Side-chain swaps in a minibinder against a bacterial HxlR-type protein

The target is a bacterial HTH hxlR-type domain-containing protein.

Target sequence: MNRTDIQNGSYADCPIRMILARISDKWSILTLFTLTQAPVMRFNELQKTIPDISQKMLTVTLRTLEEDGLVKRQIYAQVPPKVEYSLTDRAMSLLPHINSLISWAQENMDDIINDRKTRRGK

Starting minibinder sequence: PSKDEIEEYFRLAFESIQEMKKSAKKLKNKKARKIFKKEVKKVMKELKKVLKEIEDDDEDEDDLLSELKELARRARNAEFLIYLIILFEPRND

The two are predicted to dock like this:
Amino acid sequence: MNRTDIQNGSYADCPIRMILARISDKWSILTLFTLTQAPVMRFNELQKTIPDISQKMLTVTLRTLEEDGLVKRQIYAQVPPKVEYSLTDRAMSLLPHINSLISWAQENMDDIINDRKTRRGK
Amino acid sequence: PSKDEIEEYFRLAFESIQEMKKSAKKLKNKKARKIFKKEVKKVMKELKKVLKEIEDDDEDEDDLLSELKELARRARNAEFLIYLIILFEPRND
Repeated sequence: MNRTDIQNGSYADCPIRMILARISDKWSILTLFTLTQAPVMRFNELQKTIPDISQKMLTVTLRTLEEDGLVKRQIYAQVPPKVEYSLTDRAMSLLPHINSLISWAQENMDDIINDRKTRRGK
Repeated sequence: PSKDEIEEYFRLAFESIQEMKKSAKKLKNKKARKIFKKEVKKVMKELKKVLKEIEDDDEDEDDLLSELKELARRARNAEFLIYLIILFEPRND
């Protein structure tokens, strides 16, 4: 990625902005990491595991993640229909990087907090 | 895999489950705490089954090692998810 890509508009709908938005979104992050708990999960299993998420919010979150190519929705044509959610290969490759960023923040948390106290006039 | 290796991974799985248990206790949300405490009991029960398989000497050592690694992985993944849930818990202040 370089300045030419940005100038030509190839970066206008680029995945970097999408990824940063997902990282900052509580429900997206919780949903993605909840999906690491099993190879596939159903809607009700996700809702039970993610505290305080409403059915509407989980529906919107899953739709957004599916559109981003991070979540796969599989429908099995049976009676009643079975719907399963899982992480895509893209998401599986992404999550370790998010984990590393959070780990970095954890390692630096005390220093960051201490620096903020010092600079805010103690 | 050697007997020492199986013992090492058993200890690692047990420690991972204990850390998961400790993390689950930190959850302020009572519903989430109940869910993850139940999961701790489930993975600990599975670990105890592996211990019995080890003691019965009727084990495939590669299968035992794979089960121990999977239990440790499940516990560590759950611990991280618990951390994320705590991170996003609302401040009641």

All structures and all changes in binding described here come from computation, and none has been measured.

Mutant 1 makes the swap R73D in the starting design, which serves as the parent, meaning the best design so far. R73 lies in binder helix 3 and only grazes target T36. The swap is predicted to be tolerated, with no real change in rank, and the parent stays. D73 makes no lasting contact with the target. Since even a charge reversal goes unnoticed, this position probably contributes little.

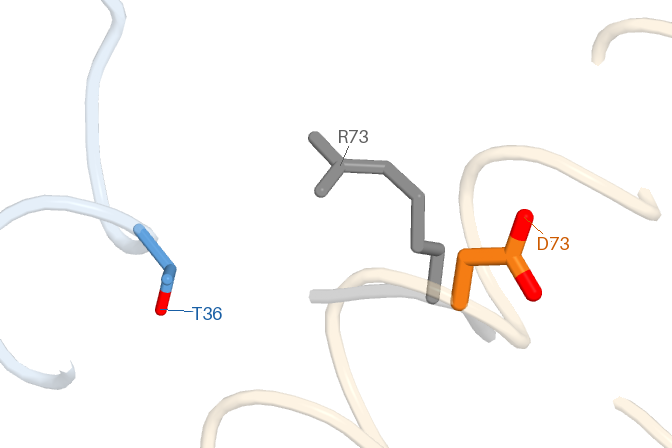
R73D near target T36, with the old side chain in gray, the new one in orange and target residues in blue. The close-ups each come from a single predicted structure, whose polar contacts are dashed; the text goes by what most predictions agree on, which may be fewer bonds.

Mutant 2 combines A78E, L81F and Y83F, all in helix 3. In the parent, A78 brushes target Q37, L81 rests against target F33, T34 and Q37, and Y83 lies on target I102 and Q106. The combination is predicted to impair binding severely and is dropped. The binder can no longer be placed on the target with confidence, so there are no new contacts to read. A ring at 81 or a carboxylate at 78 might crowd the interface, but the three swaps cannot be separated.

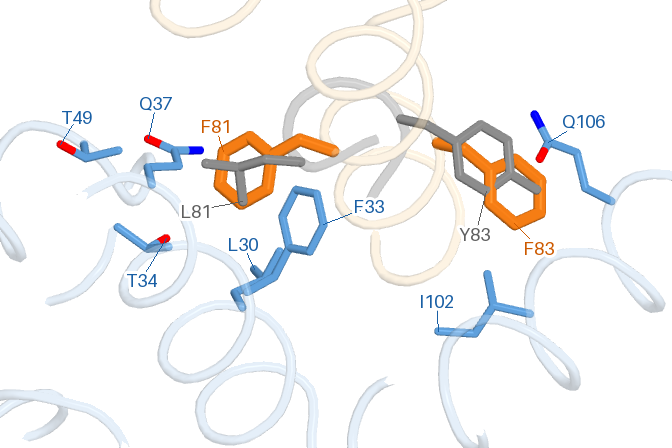
L81F and Y83F with target L30, F33, T34, Q37, T49, I102 and Q106.

Mutant 3 carries N77Q, Y83V and I85P, again in helix 3. N77 skims target T36 and Q37, Y83 covers target I102 and Q106, and I85 meets target P51. The result is a large predicted loss, and the parent is retained. No reliable bound arrangement emerges. Proline lacks the backbone NH that a helix needs and valine favors helices only weakly, so a disturbed helix 3 is plausible, though no swap is isolated.

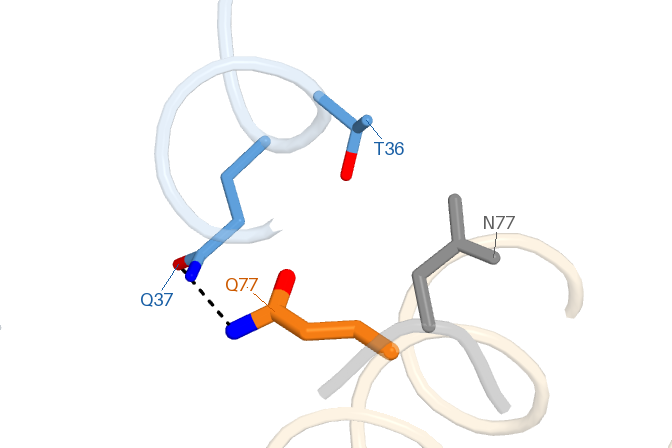
N77Q beside target T36 and Q37.

Mutant 4 changes only L81, the leucine lying against target F33, T34 and Q37, through L81T. This is expected to reduce affinity sharply and is not kept. The position of the binder again becomes uncertain. Threonine is shorter, more polar and branched close to the backbone, so it probably cannot fill the space that leucine occupies beside the target's F33 ring.

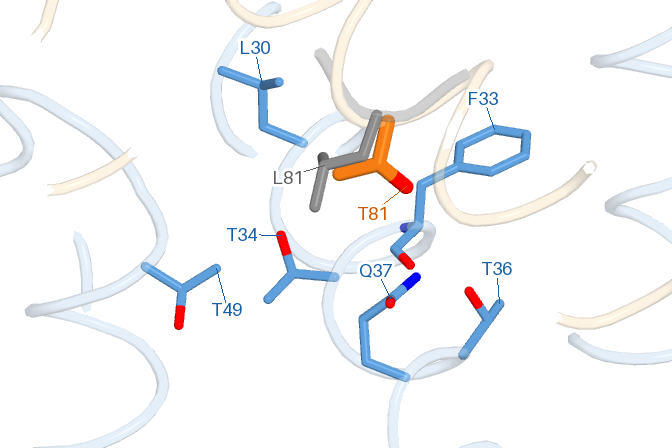
L81T among target L30, F33, T34, T36, Q37 and T49.

Mutant 5 introduces E39L and V43N in helix 2 and F80S in helix 3. Neither E39 nor V43 has a persistent target contact, whereas F80 sits against target F33, N99 and I102. The set is predicted to improve binding greatly, and this mutant becomes the parent. L39 and N43 also lack steady contacts here. S80 still touches F33, gives up I102 and hydrogen bonds to N99. Nearby, binder N77 now meets F33 and also hydrogen bonds to N99, the backbone of binder R74 bonds to target Q37, and binder L81 leaves Q37. A small polar residue at 80 may let helix 3 settle where the phenyl ring held it off, but the credit belongs to the three swaps together.

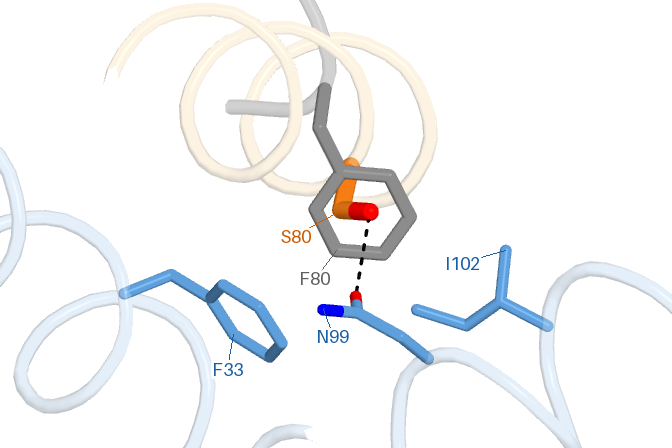
F80S with target F33, N99 and I102.

Mutant 6 applies N77A to this new parent, in which N77 contacts target F33 and T36 and hydrogen bonds to target N99. It ranks far lower and is set aside. A77 retains only T36. The asparagine amide appears to do two jobs, lying against an aromatic ring while pairing with a polar side chain, and a methyl group reaches neither partner.

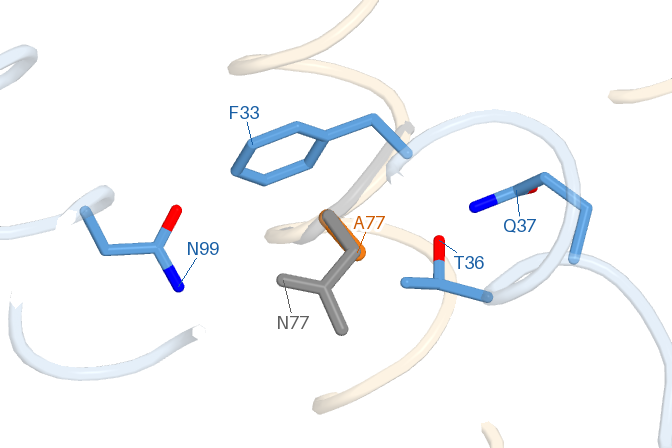
N77A with target F33, T36, Q37 and N99.

Mutant 7 joins N77A to E70T and Y83I. In helix 3 of the parent, E70 has no regular partner on the target, N77 engages target F33, T36 and N99, and Y83 touches target I102 and Q106. The trio is predicted to be highly damaging, so the parent stands. T70 stays out of contact, I83 keeps both of the tyrosine's partners, and A77 again holds only T36. N77A alone is enough to account for a loss of this size, and the other swaps do not rescue it.

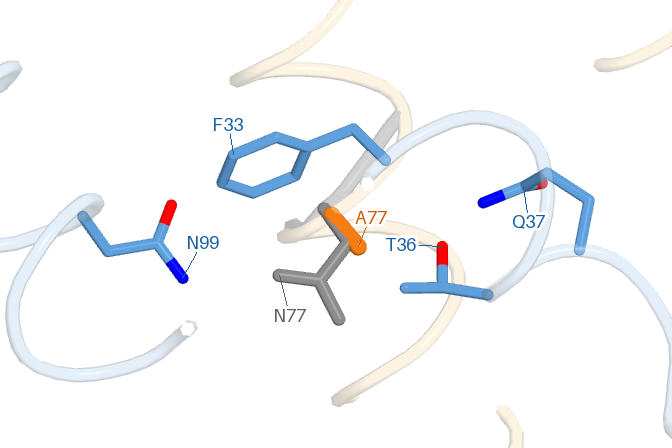
N77A, as part of mutant 7, near target F33, T36, Q37 and N99.

Mutant 8 comprises Y83I, L84F and R91Y. Y83 lies on target I102 and Q106, its helix 3 neighbor L84 nestles against target I29, F33 and I102, and R91, in a loop, has no stable target contact. Predicted binding is essentially unchanged, and the parent is not replaced. I83 keeps I102 but loses Q106, F84 keeps the leucine's partners and adds target I98, and Y91 stays clear. The smaller residue at 83 may make room for the larger one at 84, or a gain may offset a loss.

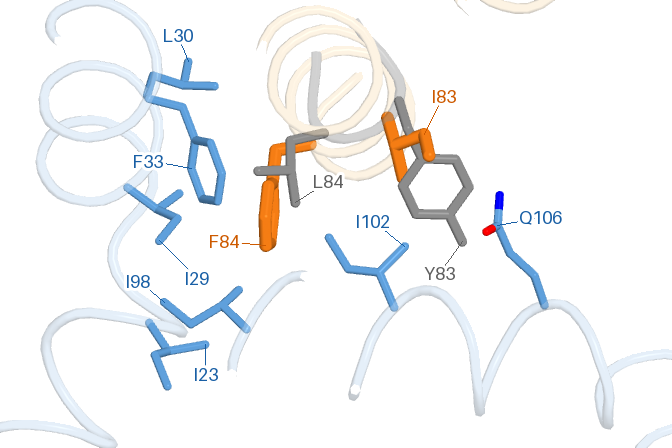
L84F and Y83I with target I23, I29, L30, F33, I98, I102 and Q106.

Mutant 9 makes L84F by itself, replacing the leucine that contacts target I29, F33 and I102. A large predicted loss follows, and the swap is discarded. F84 keeps I29 and I102 but trades F33 for target K26 and L30. The rigid ring seems to fit this hydrophobic patch less well than leucine does. Its acceptance in mutant 8 therefore appears to depend on the accompanying swaps.

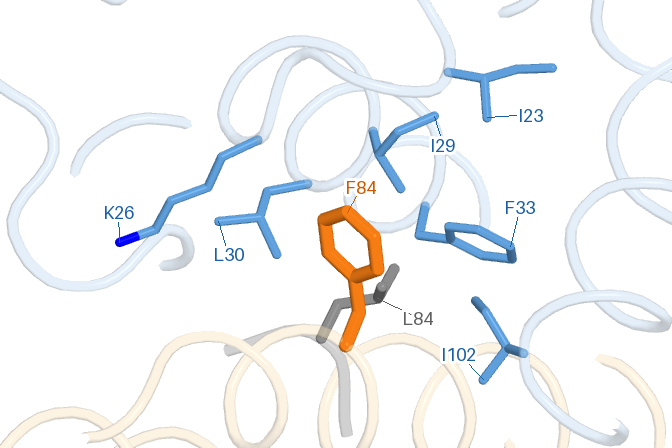
L84F with target I23, K26, I29, L30, F33 and I102.

Mutant 10 moves to helix 1 with M20S, where the methionine makes only glancing contact with target Q37. The swap is expected to enhance affinity and is carried forward, so the parent now holds M20S, E39L, V43N and F80S. S20 has no steady contact with the target, and its contacts do not explain the gain. Removing a long side chain might let neighboring binder residues settle differently around Q37.

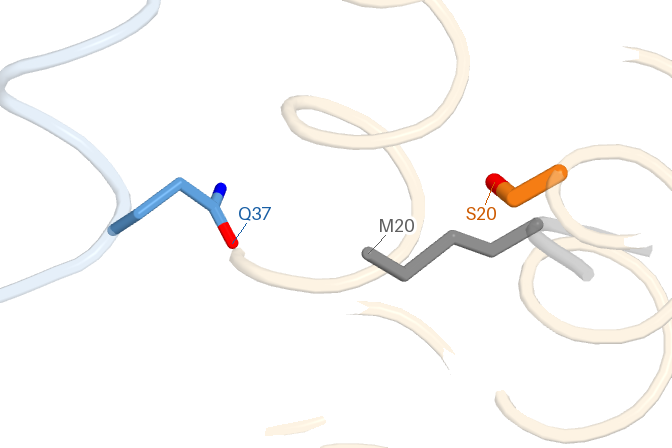
M20S near target Q37.

Mutant 11 is L81M. In the current parent, L81 fits against target L30, F33 and T34. The swap is predicted to impair binding, and leucine stays. M81 holds F33 and T34 but loses L30. Methionine is similarly hydrophobic, yet unbranched and more flexible. Taken with the threonine result, this suggests that the site responds to the shape of leucine as well as its nonpolar character.

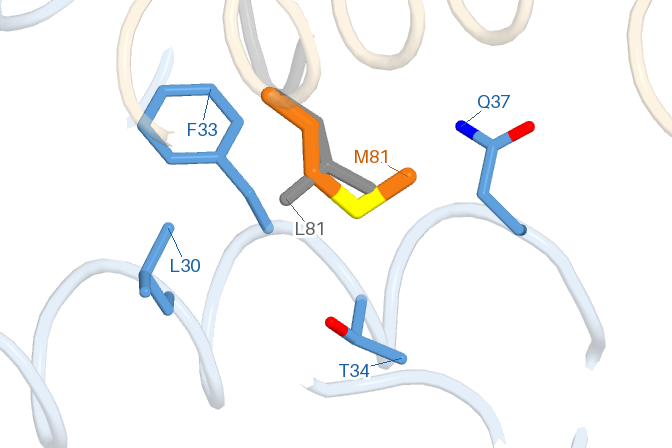
L81M with target L30, F33, T34 and Q37.

Mutant 12 makes R74A in helix 3, where the arginine both lies against target Q37 and hydrogen bonds to it through the binder backbone. It ranks lower than the parent and is not adopted. A74 preserves the backbone bond but loses the packing. The long arginine side chain probably adds useful surface against Q37 that alanine cannot supply.

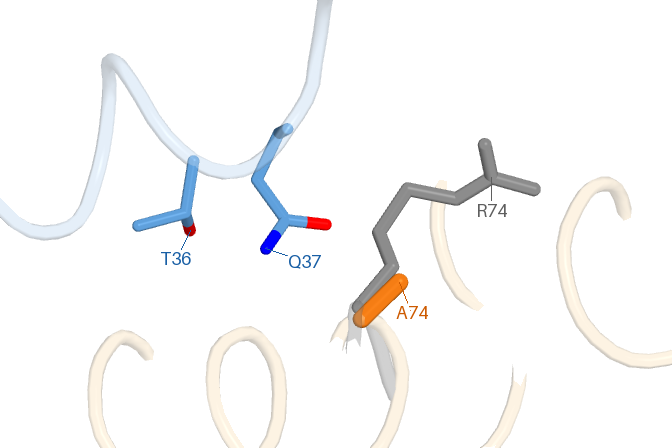
R74A beside target T36 and Q37.

Mutant 13 brings together A32P and L39I in helix 2 with L84N. A32 touches target P51, L39 now rests on target Q37, and L84 contacts target I29, F33 and I102. These swaps are expected to reduce affinity, and none is kept. P32 and I39 keep their predecessors' partners, but N84 only skims target I29, L30, F33 and I102, and binder F88 loses I29. A polar amide on a nonpolar patch is a likely cause, although the proline may also strain helix 2.

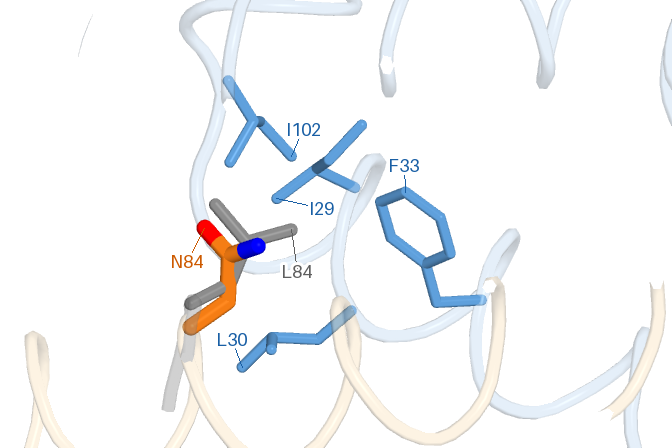
L84N with target I29, L30, F33 and I102.

Mutant 14 carries A78S, Y83V and F88L along helix 3. A78 lightly touches target Q37, Y83 meets target I102 and Q106, and F88 spans target K26, I29 and L30. The combination is predicted to be strongly damaging and is dropped. S78 and V83 keep the same partners, while L88 no longer reaches I29. Smaller side chains at 83 and 88 probably cover less hydrophobic surface, but the share of each swap is unknown.

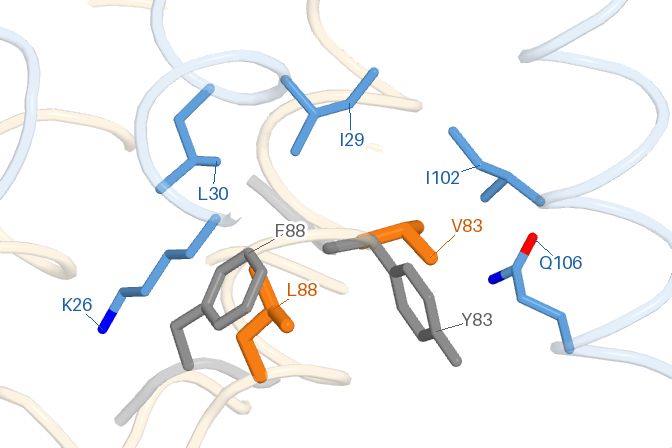
Y83V and F88L with target K26, I29, L30, I102 and Q106.

Mutant 15 combines D63T, R74A and L84F. D63, in helix 3, has no lasting target contact, R74 engages target Q37, and L84 sits on target I29, F33 and I102. It ranks far below the parent, which is retained. T63 remains out of contact, A74 keeps only its backbone bond, F84 adds target I98, and binder F88 loses target L30. The result agrees with the separate predicted losses for R74A and L84F. F84 has the same partners here as in mutant 8, so reaching I98 does not by itself explain why that mutant held its rank.

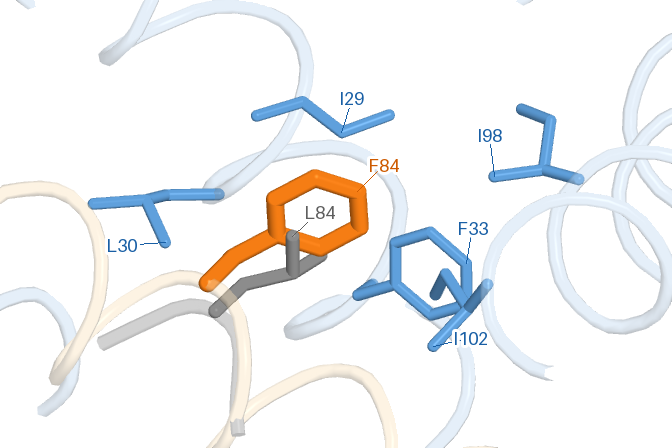
L84F, as part of mutant 15, with target I29, L30, F33, I98 and I102.

Mutant 16 makes F36Y and K42V in helix 2 along with L84Q. F36 lies on target T49 and P51, K42 grazes target Q37, and L84 contacts target I29, F33 and I102. The outcome is a predicted loss, and the parent is unchanged. Y36 stays on T49 and hydrogen bonds to its backbone but leaves P51, while V42 has no steady contact. Q84 keeps only I102, and binder L81 loses target T34. The new hydrogen bond seems not to repay the lost packing, though no single swap can be blamed.

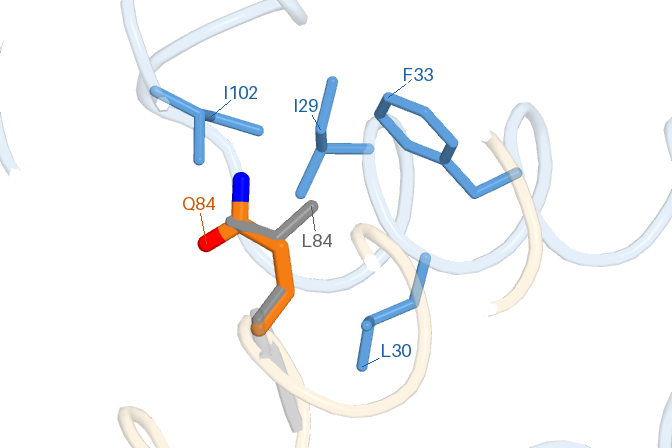
L84Q with target I29, L30, F33 and I102.

Mutant 17 makes R91Y alone, at a loop position with no consistent target contact. The swap is predicted to be tolerated, ranking about level with the parent, which stays. Y91 also makes no steady contact, so exchanging a charge for a ring here probably leaves the interface undisturbed.

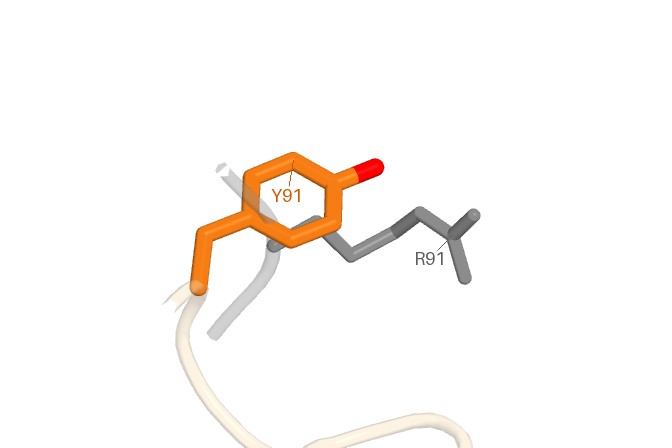
R91Y, with no target residue close enough to be drawn.

The best design overall is mutant 10, which carries M20S, E39L, V43N and F80S. It ranks far higher than the starting design, and its interface is predicted with confidence.

Final sequence: PSKDEIEEYFRLAFESIQESKKSAKKLKNKKARKIFKKLVKKNMKELKKVLKEIEDDDEDEDDLLSELKELARRARNAESLIYLIILFEPRND

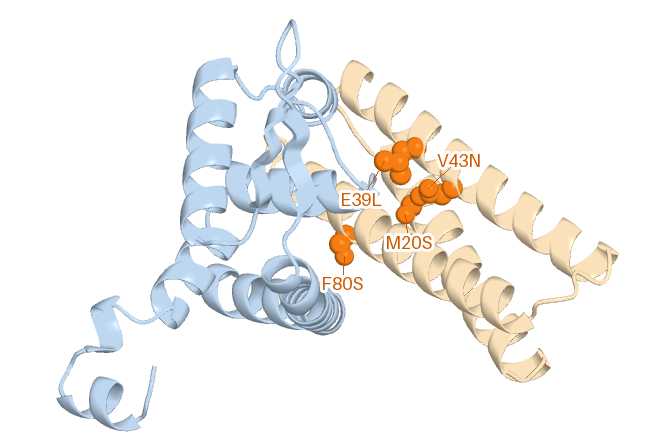
The final complex, with the target in pale blue, the binder in pale orange and side chains that differ from the start as orange spheres.

Against this target, the predictions favor a helix that lays nonpolar side chains on target I29, L30, F33 and I102 and offers polar partners to target N99. On the nonpolar side, they favor leucine at binder positions 81 and 84. Phenylalanine at 88 and tyrosine at 83 extend the covered surface to target K26 and Q106, although neither is varied alone. On the polar side, they favor asparagine at 77 and, as part of a group of swaps, serine at 80, both touching F33 and bonding to N99. Arginine at 74 suits target Q37, and a small residue at 20 ranks above methionine.

The final model also has binder R76 hydrogen bonding to target S103 and the N99 backbone, and binder N29 to target D52. Binder A32, I35, F36 and I85 together cover target T49 and P51, and binder L39 lies on Q37. None of these is tested singly in a form that proves its contact, so they are features to preserve with less certainty.

The predictions disfavor trimming N77 or R74 to alanine, putting threonine or methionine at 81, and enlarging 84 to phenylalanine on its own. Combinations that place an amide at 84 or a proline in an interface helix also rank lower. Binder positions 73 and 91 appear to leave room for variation.